# Reading the mutations in a minibinder against a Vagococcus regulator

The starting design is an 89-residue, three-helix minibinder aimed at a post-transcriptional regulator from Vagococcus. Every structure and binding outcome here comes from computation, and none has been measured.

Target sequence, possibly a single domain: MREEFNWREKLKLNRKVKQKCKSFHENGYKTVKETDLWGYLLDYRWPRLESLTINEKIKDISVVTFNEFFDYQRIKAQTKAPNLFDWENMEDLL

Starting design: SKKERIVKKIIKILQKLMKKLEKGVKKFKKKKKNKKSKKKKERYEEIIQQTQVMLLLLQRGMKEGKMNSDDLQDELDKFEKIDEKAEKN

Co-folded model of the target and the binder:
Amino acid sequence: MREEFNWREKLKLNRKVKQKCKSFHENGYKTVKETDLWGYLLDYRWPRLESLTINEKIKDISVVTFNEFFDYQRIKAQTKAPNLFDWENMEDLL
Amino acid sequence: SKKERIVKKIIKILQKLMKKLEKGVKKFKKKKKNKKSKKKKERYEEIIQQTQVMLLLLQRGMKEGKMNSDDLQDELDKFEKIDEKAEKN
């Protein structure tokens, strides 16, 4: 279950997530999606930290490194991908 | 370099593929949710996640100057075949 925030908290966090996503784009990782960054924070990073206040979460977003985020993306996608990039596996999807 | 040019081509193909997959996922926002539809949506999401990881890996490799694959041309050839067949549909 993802943590819920009130509207004011959501606004502050959304601004920081957008800023972090832009910084990743500026550093060459142009395909980073805000939704993936949210998933990383809500489903992996913050649940593994001691309870953070909203201000601590805001500061924590600022120090997320690309490699921390990417390691989660790789783990999340690590379900064995057989021949996912063969046309036969993709024909009915494209 | 030669490796850099190959990687840039792969990135372009993967970005194009990602757009097609994301359009496909949008179809499930409008359809009834049943077992077949849920399973197909999960397949799209799995391929999207794998494609995104591969894109980010290639972008990191270009940024850091670490291109580690003797088989880059083989990977490009595979993705070019997928891209070509996707264009014909």

The binder's second helix makes most of the contacts, running from the target's Leu93 past Phe70 to the loop around Tyr29 and Thr31. The first helix touches the target's Thr31, Lys33, Met90 and Leu94, and the third meets its Phe85 and Trp87. Each variant is compared with the working design, the best so far. Mutated positions always belong to the binder.

## I48Q

Ile48, in the second helix, only grazes the target's Lys33. Is I48Q worth synthesizing for tighter binding?

Prediction: No, it probably binds far worse. No reliable pose emerges. So slight a contact cannot explain this, but the isoleucine may support the binder's own fold.

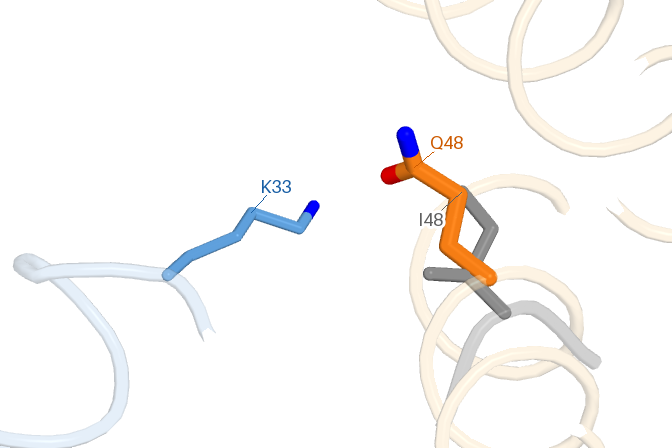
I48Q beside the target's Lys33, with the old side chain gray, the new one orange and target residues blue. These views use one predicted model apiece and draw its polar contacts as dashes; the description keeps to bonds found in a majority of the models.

## I47S

Ile47, in the second helix, rests on the target's Leu84. On a budget reserved for improved binders, does I47S qualify?

Prediction: It qualifies; modelled binding goes up. Ser47 hydrogen-bonds to the target's Asn89, as does the binder's Arg43. A small polar side chain may let this region settle closer. I47S joins the working design.

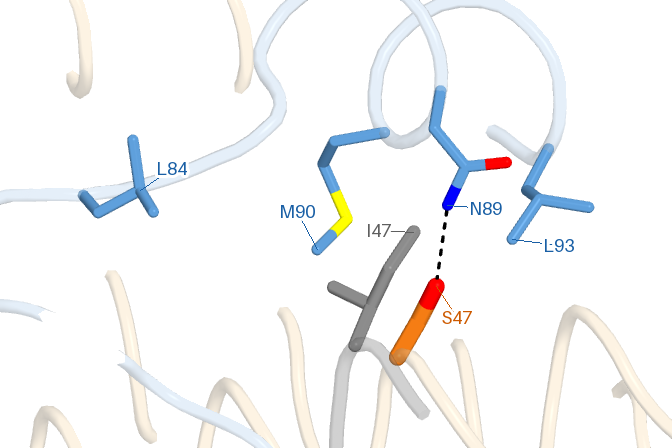
I47S with the target's Leu84, Asn89, Met90 and Leu93.

## Q52I/R60H/I82M

In the second helix, Gln52 hydrogen-bonds to the target's Thr31 backbone, while Arg60 lies against its Tyr29, Phe66 and Phe70 and bonds to Asn67. Third-helix Ile82 touches the target's Trp87 and Met90. Is this variant predicted to bind more strongly?

Prediction: No, it appears much weaker. Ile52 barely reaches the target, His60 keeps only Tyr29, and Met82 meets Trp87 and Leu94. Losing arginine's reach is a plausible cause, though not an isolated one.

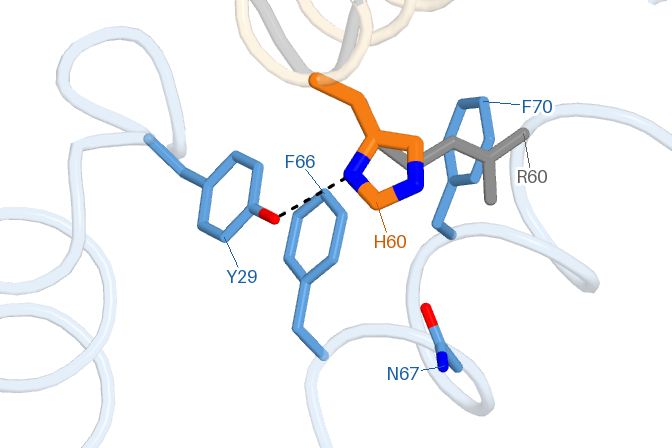
R60H with the target's Tyr29, Phe66, Asn67 and Phe70.

## V53A/L56Q/E75H

Second-helix Val53 and Leu56 share the target's Phe70, and Leu56 also covers Phe66. Third-helix Glu75 brushes the target's Trp87. Is this variant worth making for tighter binding?

Prediction: No, it probably binds far worse. The model finds no convincing placement. Shrinking one hydrophobic residue and making another polar likely leaves the aromatic patch poorly covered.

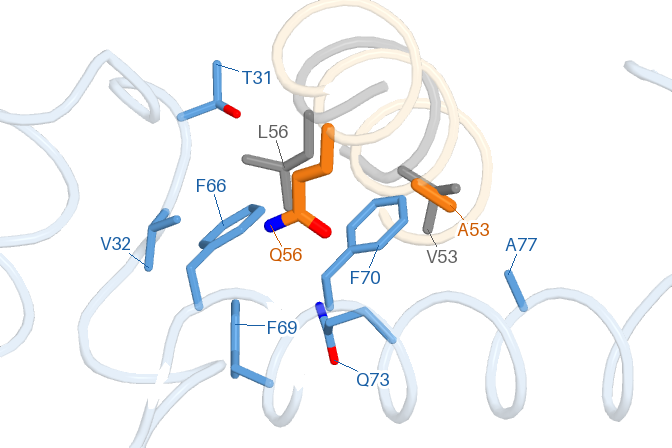
L56Q and V53A near the target's Phe66, Phe69, Phe70 and Gln73.

## K20I/E22D/R60E

In the first helix, Lys20 skims the target's Leu94 and Glu22 forms a salt bridge with its Lys33. Arg60 spans the target's aromatic patch, near Arg74. Does this variant earn a place in the budget?

Prediction: It doesn't; computed binding falls steeply. The pose is uncertain. Glutamate might be expected to suit nearby Arg74, but it could sacrifice aromatic packing, and the shorter Asp22 may miss Lys33.

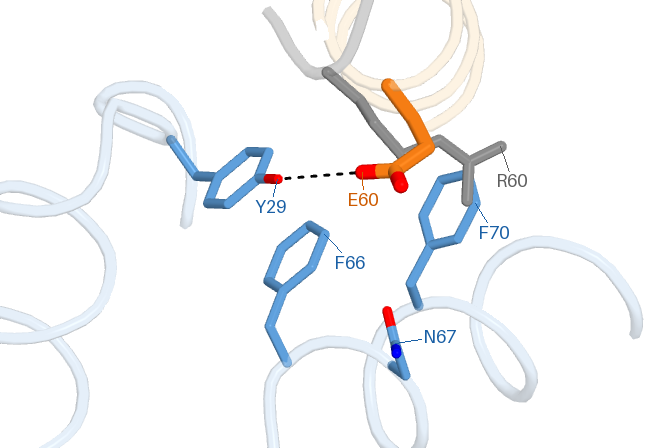
R60E with the target's Tyr29, Phe66, Asn67 and Phe70.

## Q49V/E75V/K78E

Second-helix Gln49 touches the target's Ala77. In the third helix, Lys78 leans on the target's Trp87, which Glu75 barely meets. Is stronger binding predicted?

Prediction: No, it appears much weaker. No dependable complex forms. Both new valines favor helices less than the residues they replace, and Glu78 may suit the tryptophan ring less than lysine does.

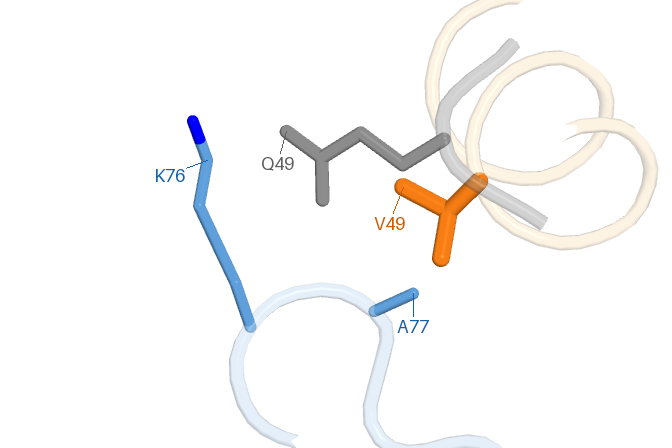
Q49V laid onto the earlier design's pose, beside the target's Lys76 and Ala77.

## S47D/R60P/A86R

Ser47 bonds to the target's Asn89, Arg60 covers its aromatic patch, and third-helix Ala86 touches its Leu94. Is this variant worth synthesizing?

Prediction: No, it probably binds far worse. Its placement is unresolved. Proline likely disrupts the second helix, although either new charge could also contribute.

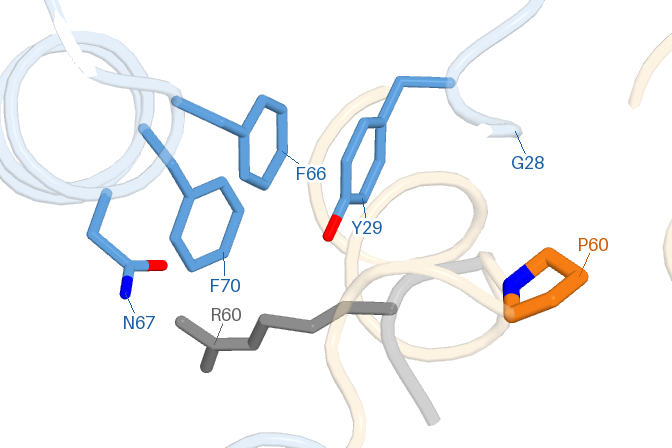
R60P laid onto the earlier design's pose, near the target's Tyr29, Phe66 and Phe70.

## Q59E

Gln59, late in the second helix, packs against the target's Tyr29 and hydrogen-bonds to Thr31. If only improvements are funded, does Q59E qualify?

Prediction: It doesn't; modelled binding drops sharply. Yet Glu59 keeps those contacts and adds hydrogen bonds to the target's backbone at Lys30 and Thr31. The contacts do not explain the loss.

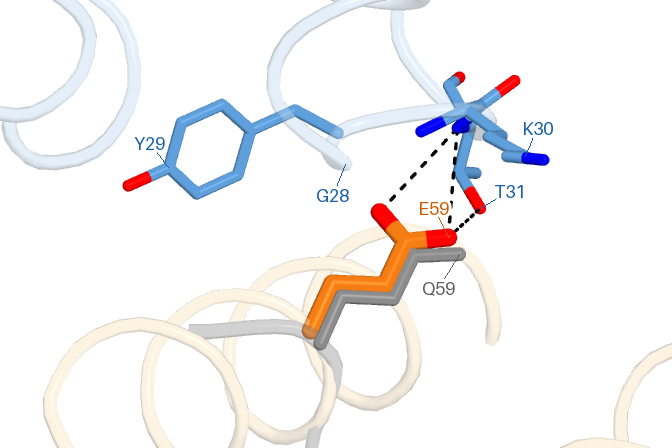
Q59E beside the target's loop from Gly28 to Thr31.

## Q52I/R60H/K78M

Gln52 holds the target's Thr31 backbone, Arg60 reaches its aromatic patch and Asn67, and Lys78 rests on its Trp87. Is this variant predicted to bind more strongly?

Prediction: No, it appears much weaker. No credible pose results. Suspicion again falls on replacing Arg60, but Q52I accompanies R60H both times.

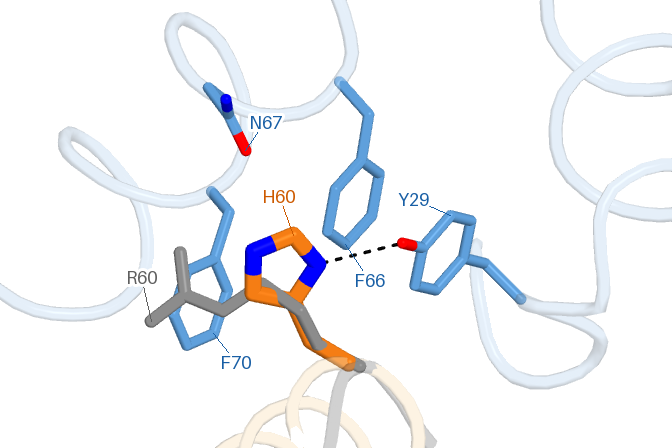
R60H among the target's Tyr29, Phe66, Asn67 and Phe70.

## Q52I/Q59E/K78M

Gln52 and Gln59 both bond to the target's Thr31, and Lys78 lies on its Trp87. Is this combination worth making for tighter binding?

Prediction: Yes, it is likely worth it. Glu59 bonds to the target's Lys30 and Thr31 backbone, Met78 stays on Trp87, and Ile52 makes only glancing contact. The binder's Gln49 gains hydrogen bonds to the target's Gln73. Since Q59E fares badly alone, its effect seems to depend on its partners. All three mutations are carried forward.

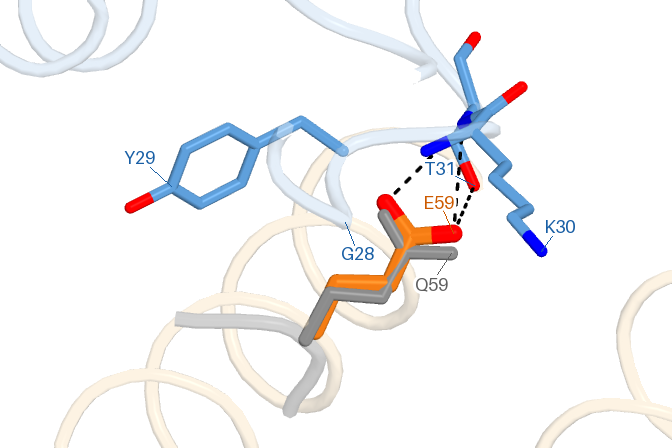
Q59E with the target's Gly28, Tyr29, Lys30 and Thr31.

## L14M/E46D/Q49N

First-helix Leu14 touches the target's Trp87. In the second helix, Glu46 lies against the target's Lys80, and Gln49 bonds to its Gln73. Does this variant merit the budget?

Prediction: It doesn't; computed binding goes far down. The complex is poorly defined. Though chemically conservative, Asn49 may be too short to reach Gln73, and both it and Asp46 are weaker helix formers.

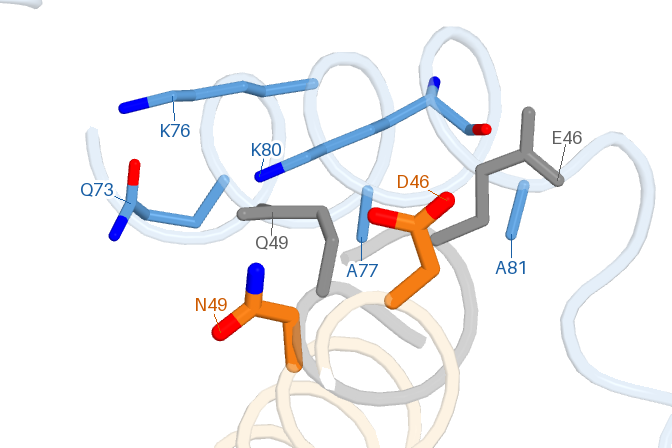
Q49N and E46D near the target's Gln73, Lys76, Ala77 and Lys80.

## Y44D/I52M/I82L

Second-helix Tyr44 packs against the target's Leu93 and bonds to its backbone. Ile52 grazes the target's Thr31, Asp36 and Gln73, while Ile82 meets its Trp87 and Glu91. Is stronger binding predicted?

Prediction: No, it appears much weaker. The binder finds no settled position. Y44D is the likeliest cause, putting a short, charged group where a ring covered leucine.

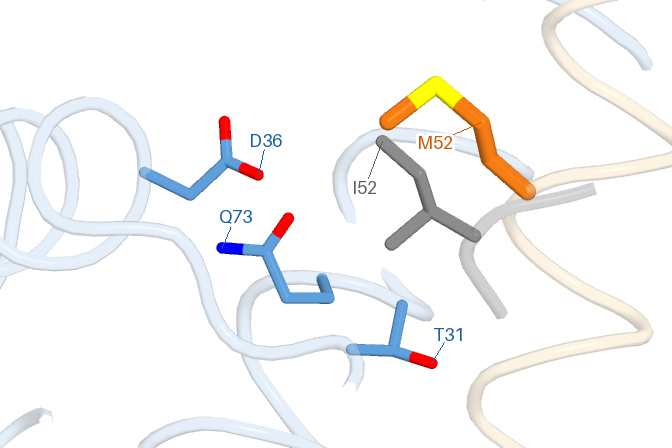
I52M laid onto the earlier design's pose, near the target's Thr31, Asp36 and Gln73.

## K20P/S47N/L57E

In the working design, Lys20 touches the target's Leu94, Ser47 its Met90, and second-helix Leu57 its Phe70. Is this variant worth synthesizing?

Prediction: No, it probably binds worse. Those contacts survive and Asn47 adds the target's Leu93, but the binder's Asn89 loses its bond to the target's Leu94 backbone. Proline in a helix and a charge against phenylalanine are both plausible costs.

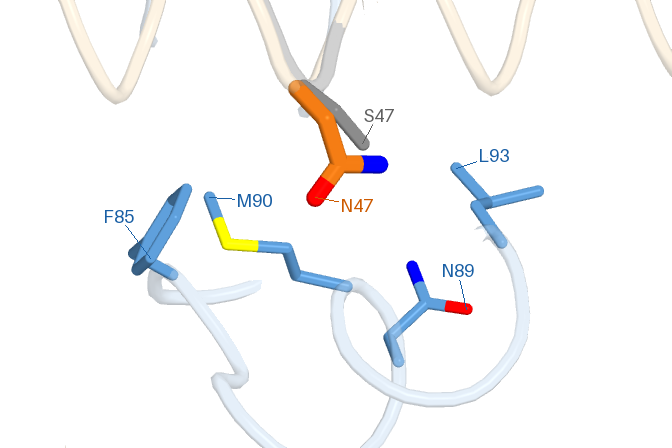
S47N with the target's Phe85, Asn89, Met90 and Leu93.

## L17Y/I52G/F79E

First-helix Leu17 sits on the target's Leu94, Ile52 lightly meets its Thr31, and third-helix Phe79 packs against its Trp87. Does this variant qualify for funding?

Prediction: It doesn't; modelled binding falls sharply. No trustworthy pose remains. Tyrosine may crowd its site, glycine may loosen the helix, and glutamate gives up an aromatic contact.

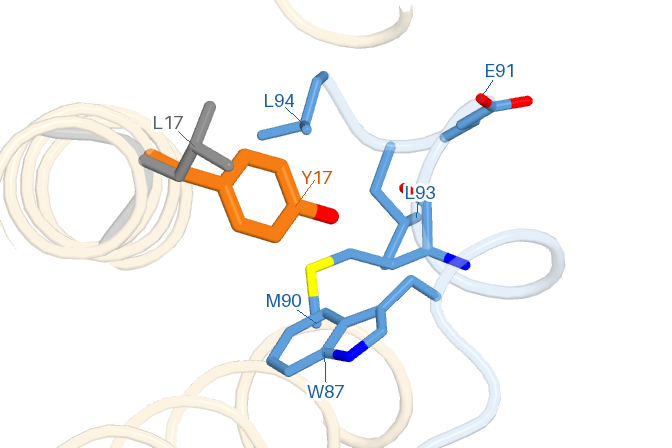
L17Y laid onto the earlier design's pose, near the target's Met90, Leu93 and Leu94.

## E46D/E59Q/K85R

Glu46 touches the target's Lys80, Glu59 grips its Lys30 and Thr31 backbone, and third-helix Lys85 barely reaches its Glu91. Is this variant predicted to bind more strongly?

Prediction: No, it appears much weaker. Asp46 stays on the target's Lys80 and Arg85 gains a salt bridge to Glu91, but Gln59 loses the backbone bonds. Glutamate may matter in this background, though E46D also appears in an earlier weak variant.

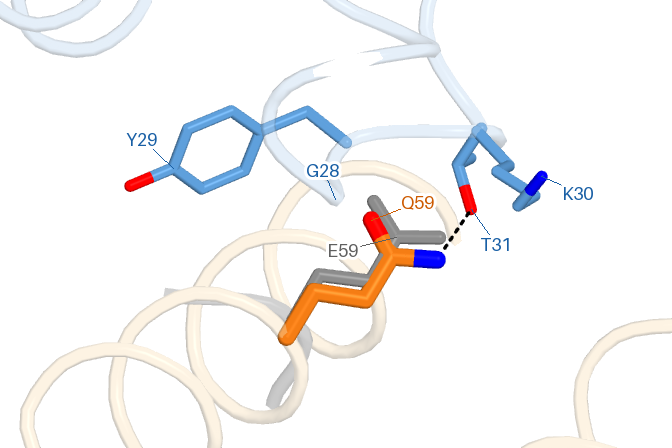
E59Q beside the target's Tyr29, Lys30 and Thr31.

## E46A/Q50S/I82M

Glu46 rests on the target's Lys80, second-helix Gln50 on its Leu84, and Ile82 on its Trp87 and Glu91. Is this variant worth making for tighter binding?

Prediction: Yes, it is likely worth it. Ala46 still touches the target's Lys80, Ser50 hydrogen-bonds to the Leu84 backbone, and Met82 meets Met90 and Glu91. Smaller side chains may fit this stretch better, though no mutation can be credited alone. All three enter the working design.

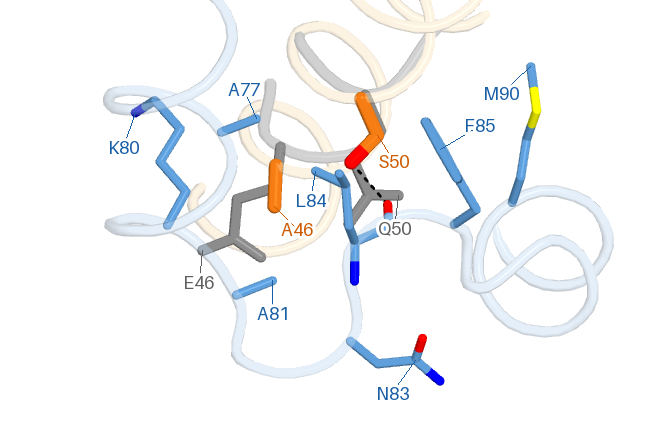
Q50S and E46A near the target's Lys80, Ala81, Leu84 and Phe85.

## K20F

Lys20 lies against the target's terminal Leu94. With money only for improved binders, does K20F qualify?

Prediction: It doesn't; computed binding drops steeply. The model cannot place the binder with confidence. Although phenylalanine usually suits leucine, this position may need lysine's flexibility or charge.

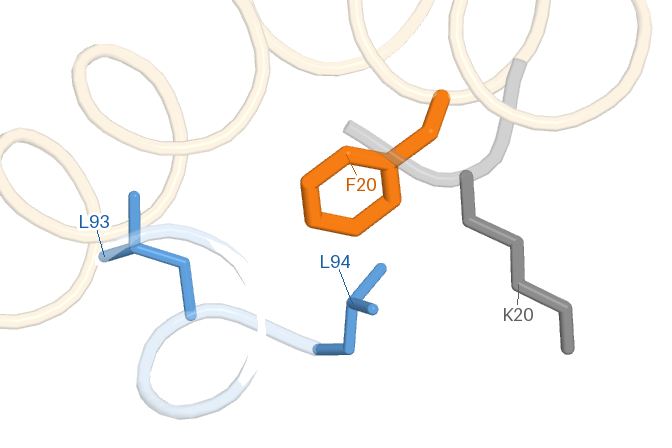
K20F laid onto the earlier design's pose, beside the target's Leu93 and Leu94.

## F79Y

Phe79 packs against the target's Trp87. Is F79Y predicted to bind more strongly?

Prediction: No, it appears weaker. Tyr79 keeps no steady contact with the target. The added hydroxyl may be hard to accommodate, shifting the ring away from the tryptophan.

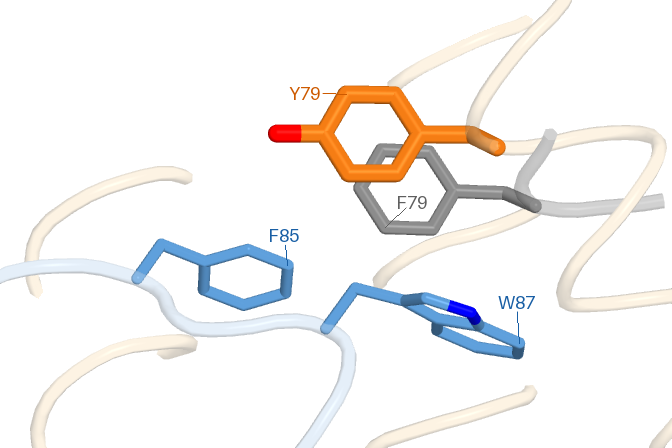
F79Y with the target's Phe85 and Trp87.

## M54L/L55N/L57M

Along the second helix, Met54 touches the target's Phe85 and Trp87, Leu55 its Thr31, and Leu57 its Phe70 and Phe85. Is this variant worth synthesizing?

Prediction: Probably not; modelled binding looks about unchanged. Each new residue keeps the same partners. Leucine and methionine seem interchangeable against these rings, unless opposing effects cancel. The working design stays as it is.

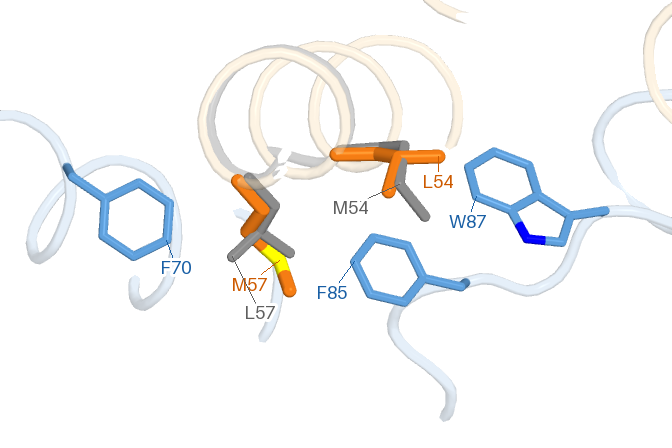
M54L and L57M with the target's Phe70, Phe85 and Trp87.

## The final design

The best design carries E46A/I47S/Q50S/Q52I/Q59E/K78M/I82M. It has a confidently modelled interface and is predicted to bind far better than the starting design.

Final sequence: SKKERIVKKIIKILQKLMKKLEKGVKKFKKKKKNKKSKKKKERYEASIQSTIVMLLLLERGMKEGKMNSDDLQDELDMFEKMDEKAEKN

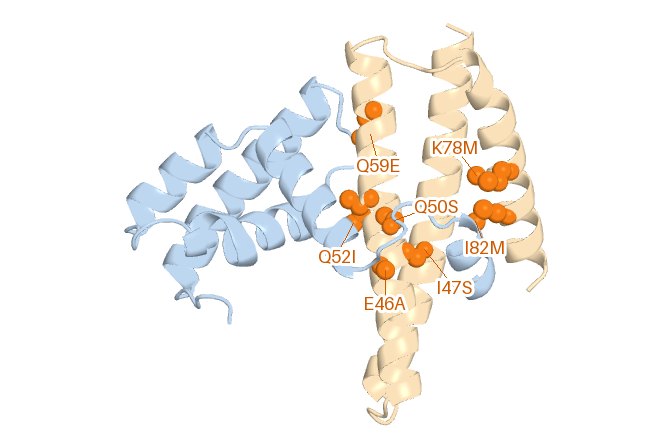
The whole final complex, with the target pale blue, the binder pale orange and side chains that differ from the start as orange spheres.

## What this target wants from a binder

The predictions favor hydrophobic side chains at binder positions 53, 54, 56 and 57, covering the target's Phe66, Phe70, Phe85 and Trp87. Met78 and Phe79 add to the cover on Trp87. The binder's Leu17, Leu21 and Tyr44 pack against the target's terminal leucines, and small residues suit positions 46, 47 and 50, with the gain isolated only for Ser47.

Polar contacts surround this packing. The binder's Glu22, Arg43 and Lys85 pair with the target's Lys33, Asp92 and Glu91, respectively, and its Gln49 bonds to the target's Gln73. Glu59 holds the target's loop backbone, but is favored only with Ile52 and Met78 present. Arg60 appears worth keeping against the target's Tyr29 and Phe70, although it is never changed alone.

The clearest substitutions to avoid are glutamine at 48, phenylalanine at 20 and tyrosine at 79. Combined variants also argue against proline or glycine within the helices, and against acidic residues in place of hydrophobic contacts. Extra contacts alone do not ensure better predicted binding, so each mutation needs judging in the design that will carry it.